User: The target is adenosylcobinamide-phosphate guanylyltransferase from Bacillales.

Target sequence: MQFVTGGAFQGKRQWVKSQIETYTWINGYEDELTFVQPLTSTVVLEGCEHLIRRFVQEEGAEAVFKWQEVVQFYEAWEREDDGRNVIFIGCEIGSGIVPIEAENRLWRDVVGWCYQHTAKKCTIVTTIWSGIAKQLK

Starting minibinder: GDPELEALIAQGGPEVARGLVKDPDIHMRMAKAESRLNDVLDSDLPKGSPEYLRKKAERAAELKAVIREFLALVEKLRQ

Computed backbone of the complex, before any changes:
Amino acid sequence: MQFVTGGAFQGKRQWVKSQIETYTWINGYEDELTFVQPLTSTVVLEGCEHLIRRFVQEEGAEAVFKWQEVVQFYEAWEREDDGRNVIFIGCEIGSGIVPIEAENRLWRDVVGWCYQHTAKKCTIVTTIWSGIAKQLK
Amino acid sequence: GDPELEALIAQGGPEVARGLVKDPDIHMRMAKAESRLNDVLDSDLPKGSPEYLRKKAERAAELKAVIREFLALVEKLRQ
């Protein structure tokens, strides 16, 4: 699995599309997440931070375990066939402590925990800066 | 394409501006609006069709609005 990160406007979607040919694209900003078997060998899950926000709204801090279940589903699917590839795209949503609403602080903390877990499970972690990819692991 | 949108992205995209604003909600909303516009740009809709042009204009307006909100926050923090 690969985890692709970076801020808005850094070209994450364009870079990911340049690396793959036939894919299923799950837009987590618009689509509901379902655990249906993917029909292509490459699956891209965009908008991880938005999906995690939905889980936080439902489960609070326990959203991290729901996200781990998502990662586990795709990890298992990828492991079943050497030709399979899963790519997670997560937006960087800022760092440091600011006076913000408690709900946004919780969500930000949970995203941090989820991104740490995702990065640990992925064999490749890439950050995109101004259209330039930097492999972190 | 859209010169106003390109100018707004040039102001809001640099790490100097993005690093000043710590509110996670605005960062996600910018990424969402970018993704929604890119869905239209990447779609199978015939370019120049009324539906394509309408969706493109709507999604570009959404993205411009969120970038302007972001830049207003940046300006406050530079004061």

Advisor: Every structure and effect described here comes from a computed prediction of the interface, not from measurement.

User: With the starting binder as the reference, what does Pro24Arg do?

Advisor: It comes out level in the prediction. On binder helix 2, arginine keeps proline's contacts with target Ile93, Trp107 and Arg108 but loses Ile100. A new hydrogen bond to the target's Gly94 backbone may be offset by the like charge of Arg108 nearby.

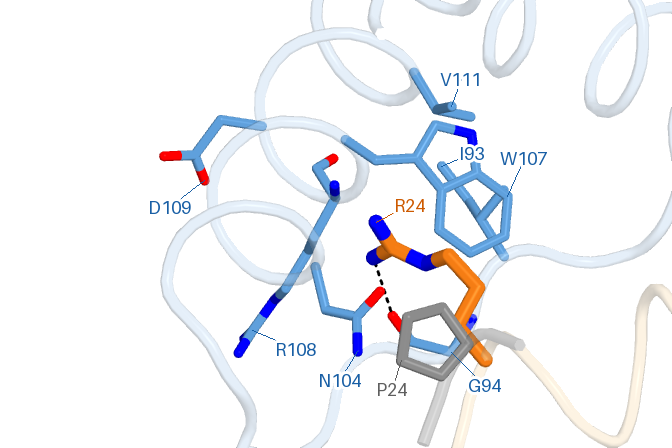
Pro24Arg, with the old side chain gray, the new one orange and target residues, including Ile93, Gly94, Trp107 and Arg108, blue. Only one of the repeated predictions is pictured each time, with dashes for its possible hydrogen bonds; the text follows the consensus of the predictions, so the two can differ.

User: What about Ile67Val?

Advisor: Predicted binding is about the same. Both side chains reach target Phe9 from helix 3, so a slightly smaller hydrophobic residue seems sufficient. The reference keeps isoleucine.

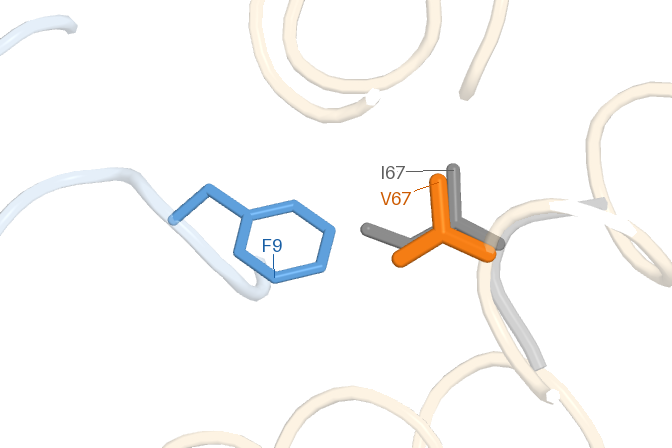
Ile67Val beside target Phe9.

User: And Asp23Met with Asp42Tyr?

Advisor: This variant is expected to be a much weaker binder, and it cannot be placed reliably on the target. Binder Asp23, in a loop, only grazes the surface, while Asp42 forms salt bridges with target Arg13 and Lys17. Losing those is a plausible cause, though neither change is tested alone.

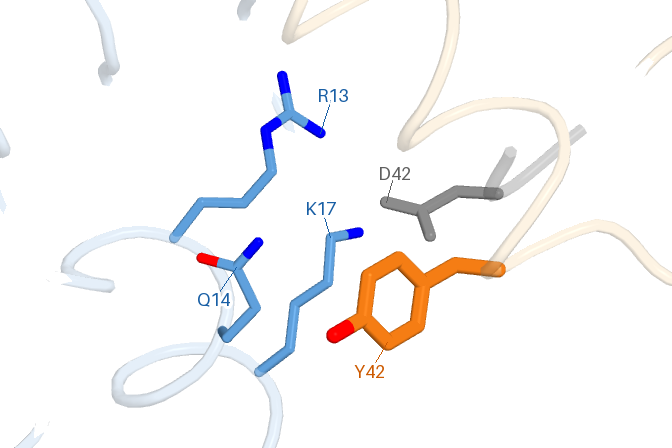
Asp42Tyr with target Arg13, Gln14 and Lys17.

User: How does Lys32Leu fare?

Advisor: It falls behind in the prediction. Leucine lies against target Tyr29 as lysine does, but nearby binder Ser35 loses its hydrogen bond to target Glu46. Such losses along helix 2 may outweigh the contacts that helix 1 gains.

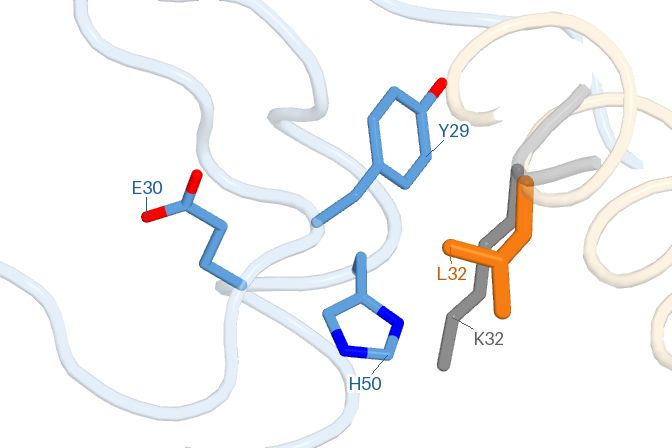
Lys32Leu with target Tyr29, Glu30 and His50.

User: What happens with Ser35Glu?

Advisor: Much weaker binding is expected, and the binder's placement becomes uncertain. Serine hydrogen-bonds to target Arg13, Asn27 and Glu46. Glutamate is probably too long for that site, and would bring negative charge close to Glu46.

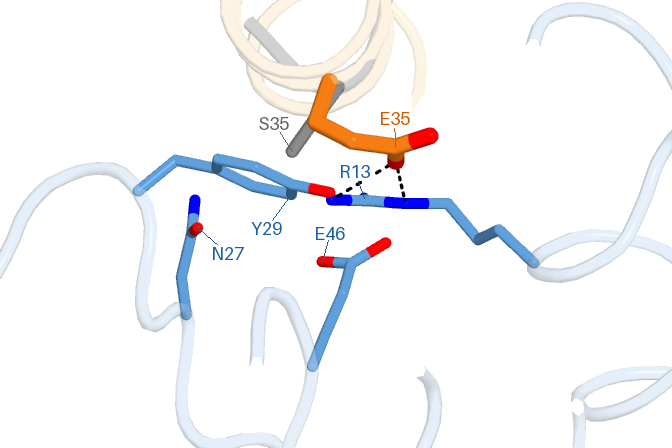
Ser35Glu among target Arg13, Asn27, Tyr29 and Glu46.

User: And Ala31Thr?

Advisor: The prediction puts it far behind. Alanine rests against target Cys91. Threonine also reaches Tyr29, but the binder shifts and its Gly13 loses a backbone hydrogen bond to target Gln10. There seems to be little room for a branched side chain here.

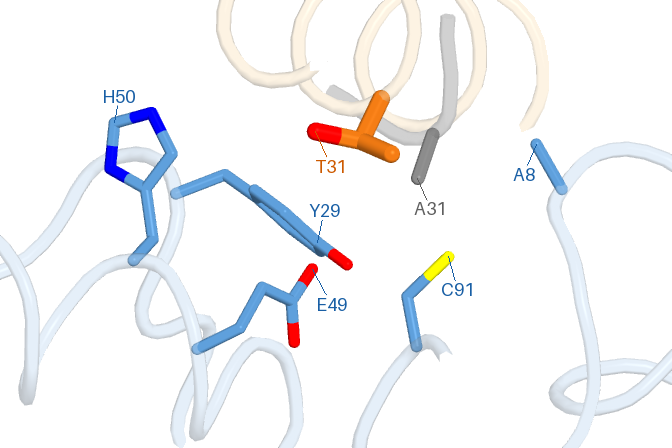
Ala31Thr near target Tyr29, Glu49 and Cys91.

User: What about Ala31Ile with Arg36Lys?

Advisor: The pair is expected to bind much more weakly. Isoleucine adds contact with target Tyr29, and again the binder shifts. Lysine only brushes target Glu30, where arginine makes a salt bridge. Crowding and the lost charge pairing could both contribute.

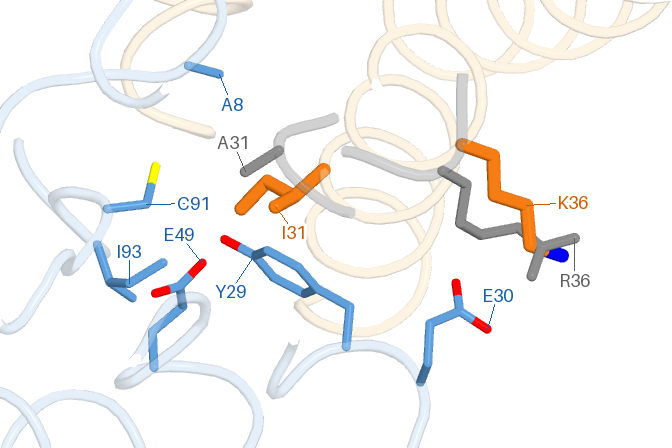
Ala31Ile and Arg36Lys near target Tyr29, Glu30 and Cys91.

User: And Asp25Gly with Ala31Met?

Advisor: This variant comes out far behind in the prediction. Glycine gives up the salt bridge to target Arg53 and may loosen helix 2. Methionine meets target Ala8, Phe9 and Tyr29 instead of Cys91. The effects cannot be separated, but the result fits a preference for a small residue at position 31.

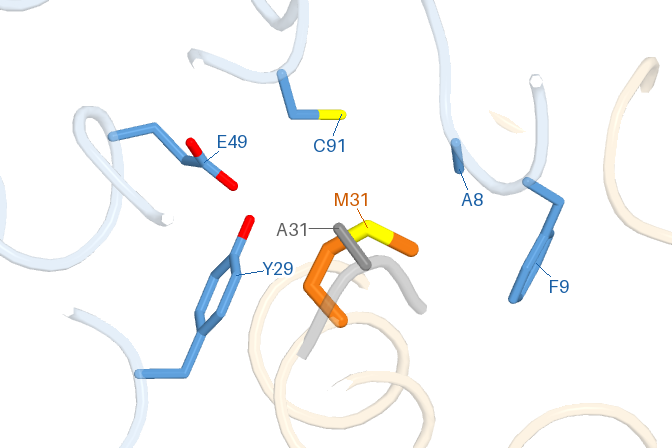
Ala31Met near target Ala8, Phe9, Tyr29 and Cys91.

User: How do Asp25Glu and Met28Glu do together?

Advisor: They are expected to make a weaker binder. Binder Glu25 preserves the salt bridge to target Arg53, while Glu28 adds its own and hydrogen-bonds to target His50. Methionine lies among target Glu49, His50, Arg53 and Trp107, and partly burying a charge there may cost more than the new bonds return. The longer acid at position 25 could also matter.

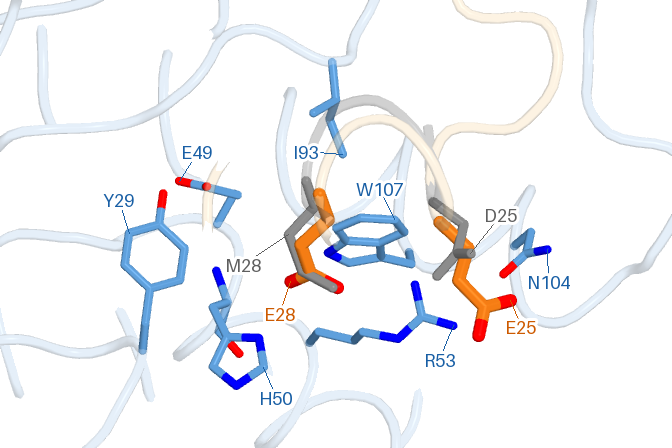
Asp25Glu and Met28Glu near target Glu49, His50, Arg53 and Trp107.

User: What does Arg18Gln do?

Advisor: It trails far behind in the prediction. On helix 1, arginine leans against target Gln10, which glutamine merely skims. Binder Gly13 also loses its hydrogen bond to that residue, suggesting that the long side chain helps seat this helix.

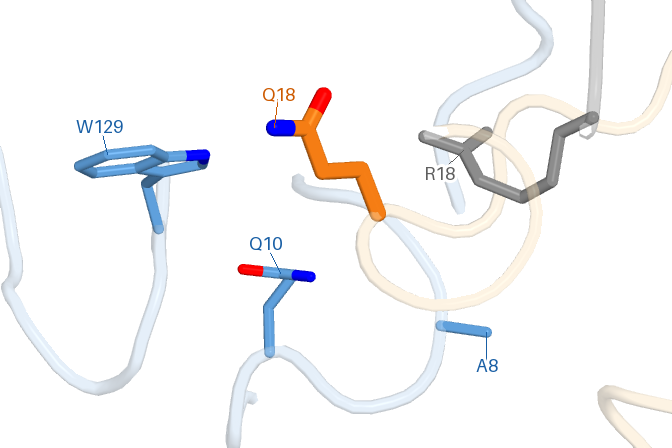
Arg18Gln near target Ala8, Gln10 and Trp129, with the old binder overlaid on the new pose.

User: And Ile67Arg?

Advisor: A much weaker binder is expected. Arginine makes no lasting contact with the target, and target Phe9 loses touch with both this position and binder Ile9. Since valine is tolerated, the cluster around that ring appears to need a nonpolar residue here.

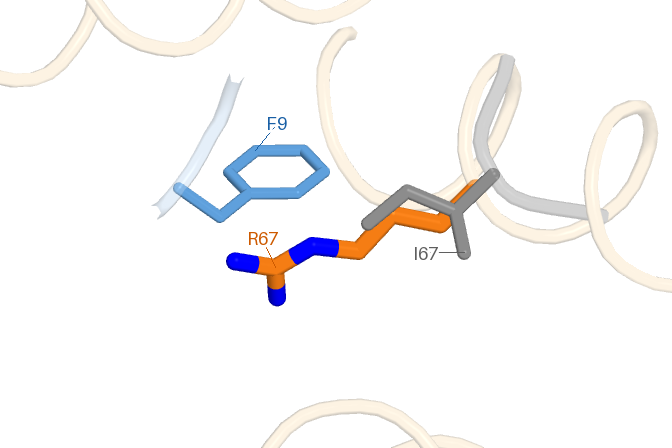
Ile67Arg with target Phe9.

User: What about Lys56Leu?

Advisor: It comes out ahead in the prediction and becomes the reference. Neither residue at this helix 3 position steadily touches the target. Elsewhere, binder Val16 gains contact with target Gly7 and Phe9, and binder Ala17 makes a backbone hydrogen bond to target Trp129. Leucine may help the binder's helices settle, but the contacts do not establish the cause.

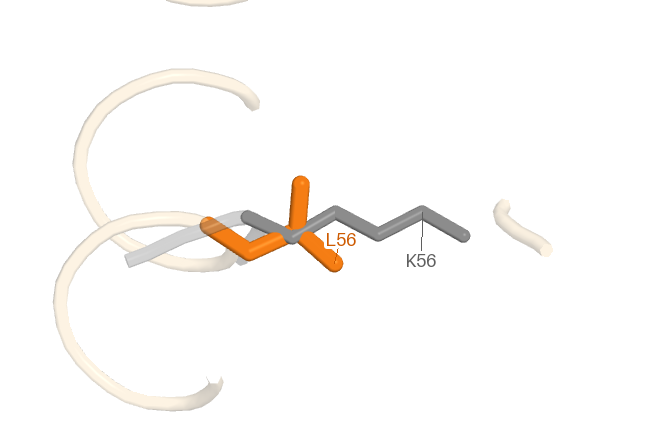
Lys56Leu, with no target residue close enough to draw.

User: On that reference, how do Ile9Met and Ile67Val fare?

Advisor: Together they land far behind in the prediction. Both positions still touch target Phe9, but the contacts just gained by binder Val16 and Ala17 disappear. Valine alone is neutral on the earlier reference, which points tentatively to methionine or the combination.

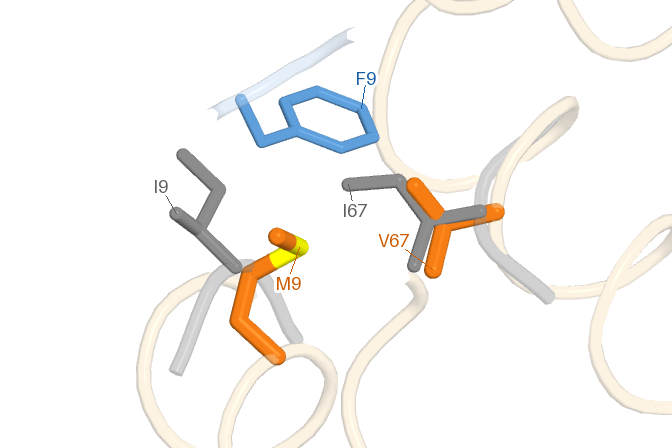
Ile9Met and Ile67Val around target Phe9.

User: And Asp39Tyr?

Advisor: Binding is expected to weaken. Aspartate forms a salt bridge with target Arg13 and a hydrogen bond with Asn27. Tyrosine bonds instead to target Trp25 and Glu46, while binder Ser35 loses its bonds to Arg13 and Asn27. The bulky ring seems to disrupt a well-matched polar network.

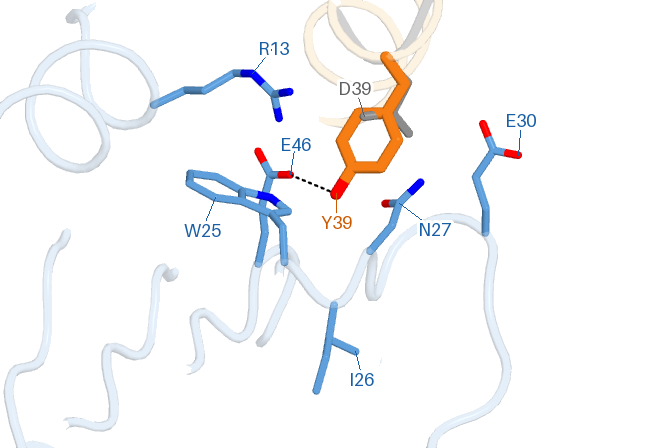
Asp39Tyr near target Arg13, Trp25, Asn27 and Glu46.

User: What happens with Pro24Tyr and Met28Gln?

Advisor: The prediction places this variant far behind. Tyrosine reaches beyond proline's contacts to hydrogen-bond with target Arg108 and the Gly94 backbone. Glutamine trades methionine's packing against target His50 and Arg53 for hydrogen bonds. Binder Lys22 and His27 lose contact with target Val98 and Ile93, respectively, so the added bonds may come at the expense of fit.

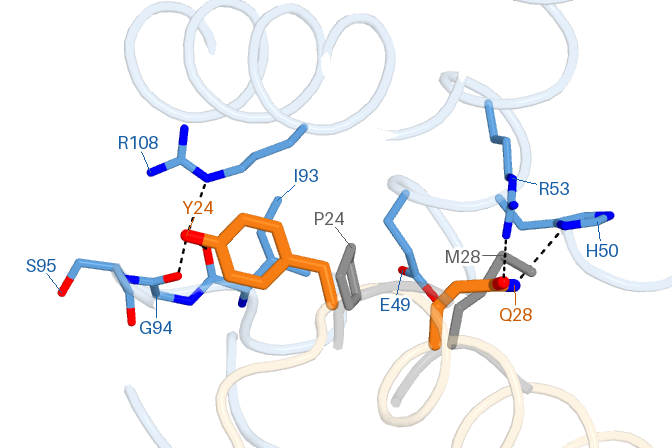
Pro24Tyr and Met28Gln near target His50, Arg53, Gly94 and Arg108.

User: How about Val16Leu with Lys22Pro?

Advisor: This is expected to be a far weaker binder. Leucine retains contact with target Phe9 but not Gly7, and the proline in the binder's loop meets target Gly96 instead of Val98. Helix 1 loses its backbone hydrogen bonds to target Gln10 and Trp129. Either the extra bulk or a stiffer loop could be responsible.

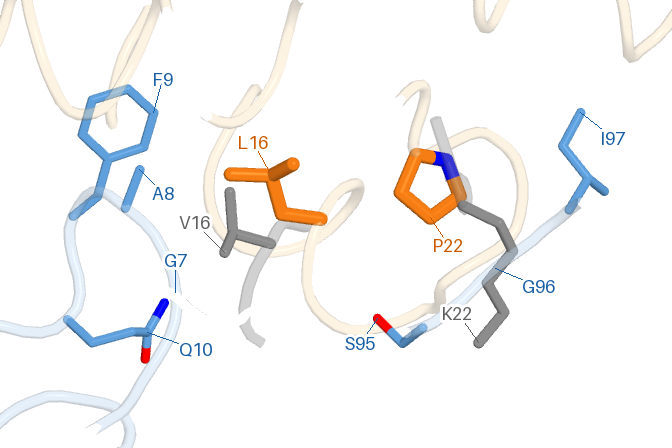
Val16Leu and Lys22Pro near target Gly7, Phe9 and Gly96.

User: And Gly12Ala with Gly13Ala?

Advisor: The pair is expected to make a stronger binder, and joins Lys56Leu in the reference. Binder Ala12 sits against target Phe9, which glycine hardly reaches, and Ala13 keeps the backbone hydrogen bond to target Gln10. Binder Val16 does lose contact with Phe9. Better cover for the ring and alanine's greater helix propensity may both help, though neither change is isolated.

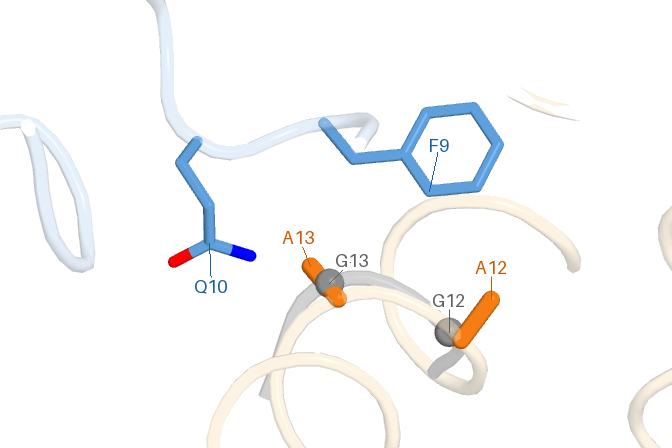
Gly12Ala and Gly13Ala beside target Phe9 and Gln10.

User: What does Asn38Asp do?

Advisor: The prediction is essentially unchanged, so asparagine stays. Aspartate keeps the contact with target Arg13 and adds a salt bridge. That arginine already pairs with binder Asp39 and Asp42, so another acid may offer little.

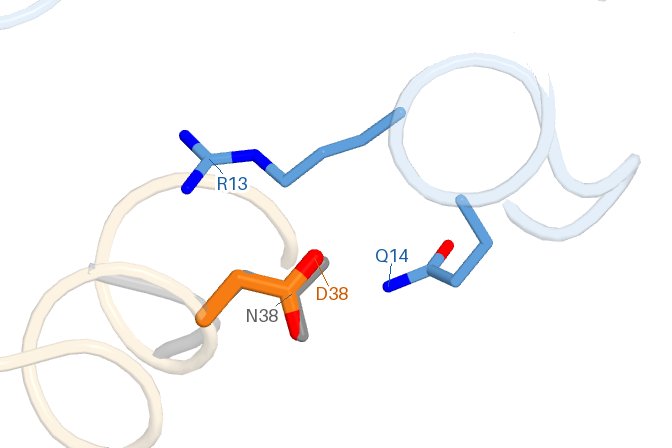
Asn38Asp beside target Arg13 and Gln14.

User: And Lys22Tyr with Pro24Tyr?

Advisor: They come out far behind in the prediction. In this reference, binder Lys22 only grazes the target, whereas Tyr22 hydrogen-bonds to the backbones of target Glu92 and Ile97. Binder Tyr24 adds target Arg108 to proline's contacts with Ile93 and Trp107. Binder His27 loses target Ile93, but that also happens with the neutral Pro24Arg, so the contacts do not fully explain the drop.

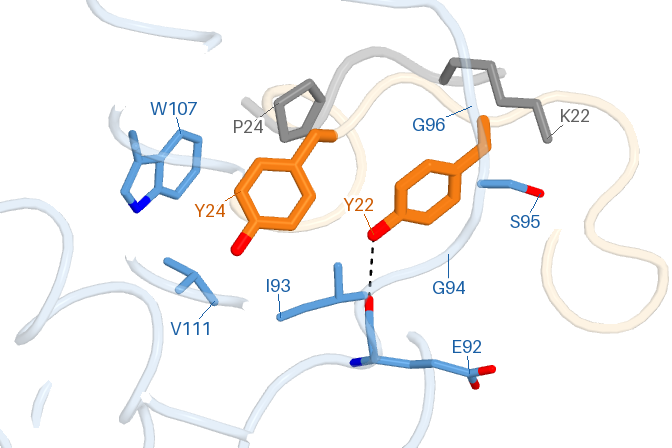
Lys22Tyr and Pro24Tyr near target Glu92, Ile93, Gly94 and Trp107.

User: Which design is best overall?

Advisor: The one carrying Gly12Ala, Gly13Ala and Lys56Leu, which is expected to be a much stronger binder than the start.

Its sequence: GDPELEALIAQAAPEVARGLVKDPDIHMRMAKAESRLNDVLDSDLPKGSPEYLRKLAERAAELKAVIREFLALVEKLRQ

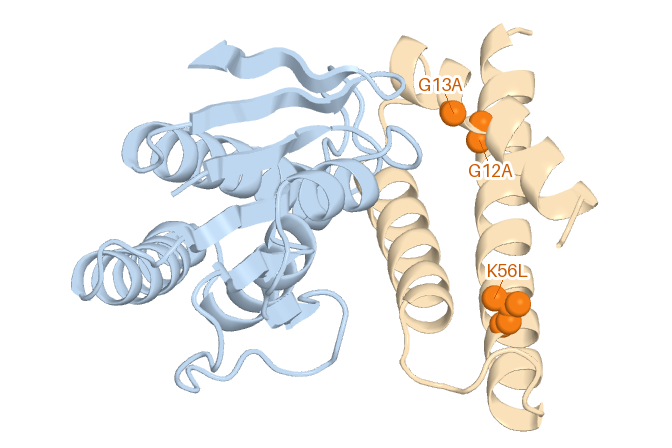
The whole final complex, with the target pale blue, the binder pale orange and side chains that differ from the start as orange spheres.

User: What does this target want from a binder?

Advisor: The predictions favor nonpolar cover for target Phe9, supplied by binder Ile9, Ala12, Met30, Leu63 and Ile67. They prefer the alanine pair at binder positions 12 and 13 to glycines, arginine at 18 to glutamine and, away from the interface, leucine at 56 to lysine.

Along helix 2, the favored design sets Pro24 and Met28 against target Trp107, a small Ala31 against target Cys91 and Lys32 against target Tyr29. A short, polar Ser35 bonds to target Arg13, Asn27 and Glu46. Charges are matched too: binder Asp25 with target Arg53, binder Arg36 with target Glu30, and binder Asp39 and Asp42 with target Arg13, the latter also reaching Lys17.

The predictions disfavor enlarging binder position 31, glutamate at 35, tyrosine at 39 and arginine at 67. Polar replacements at 28 and tyrosine at 24 also look unfavorable, though they appear only in paired changes. Extra hydrogen bonds or salt bridges are no guarantee of a better prediction, and preserving the close fit seems to matter more.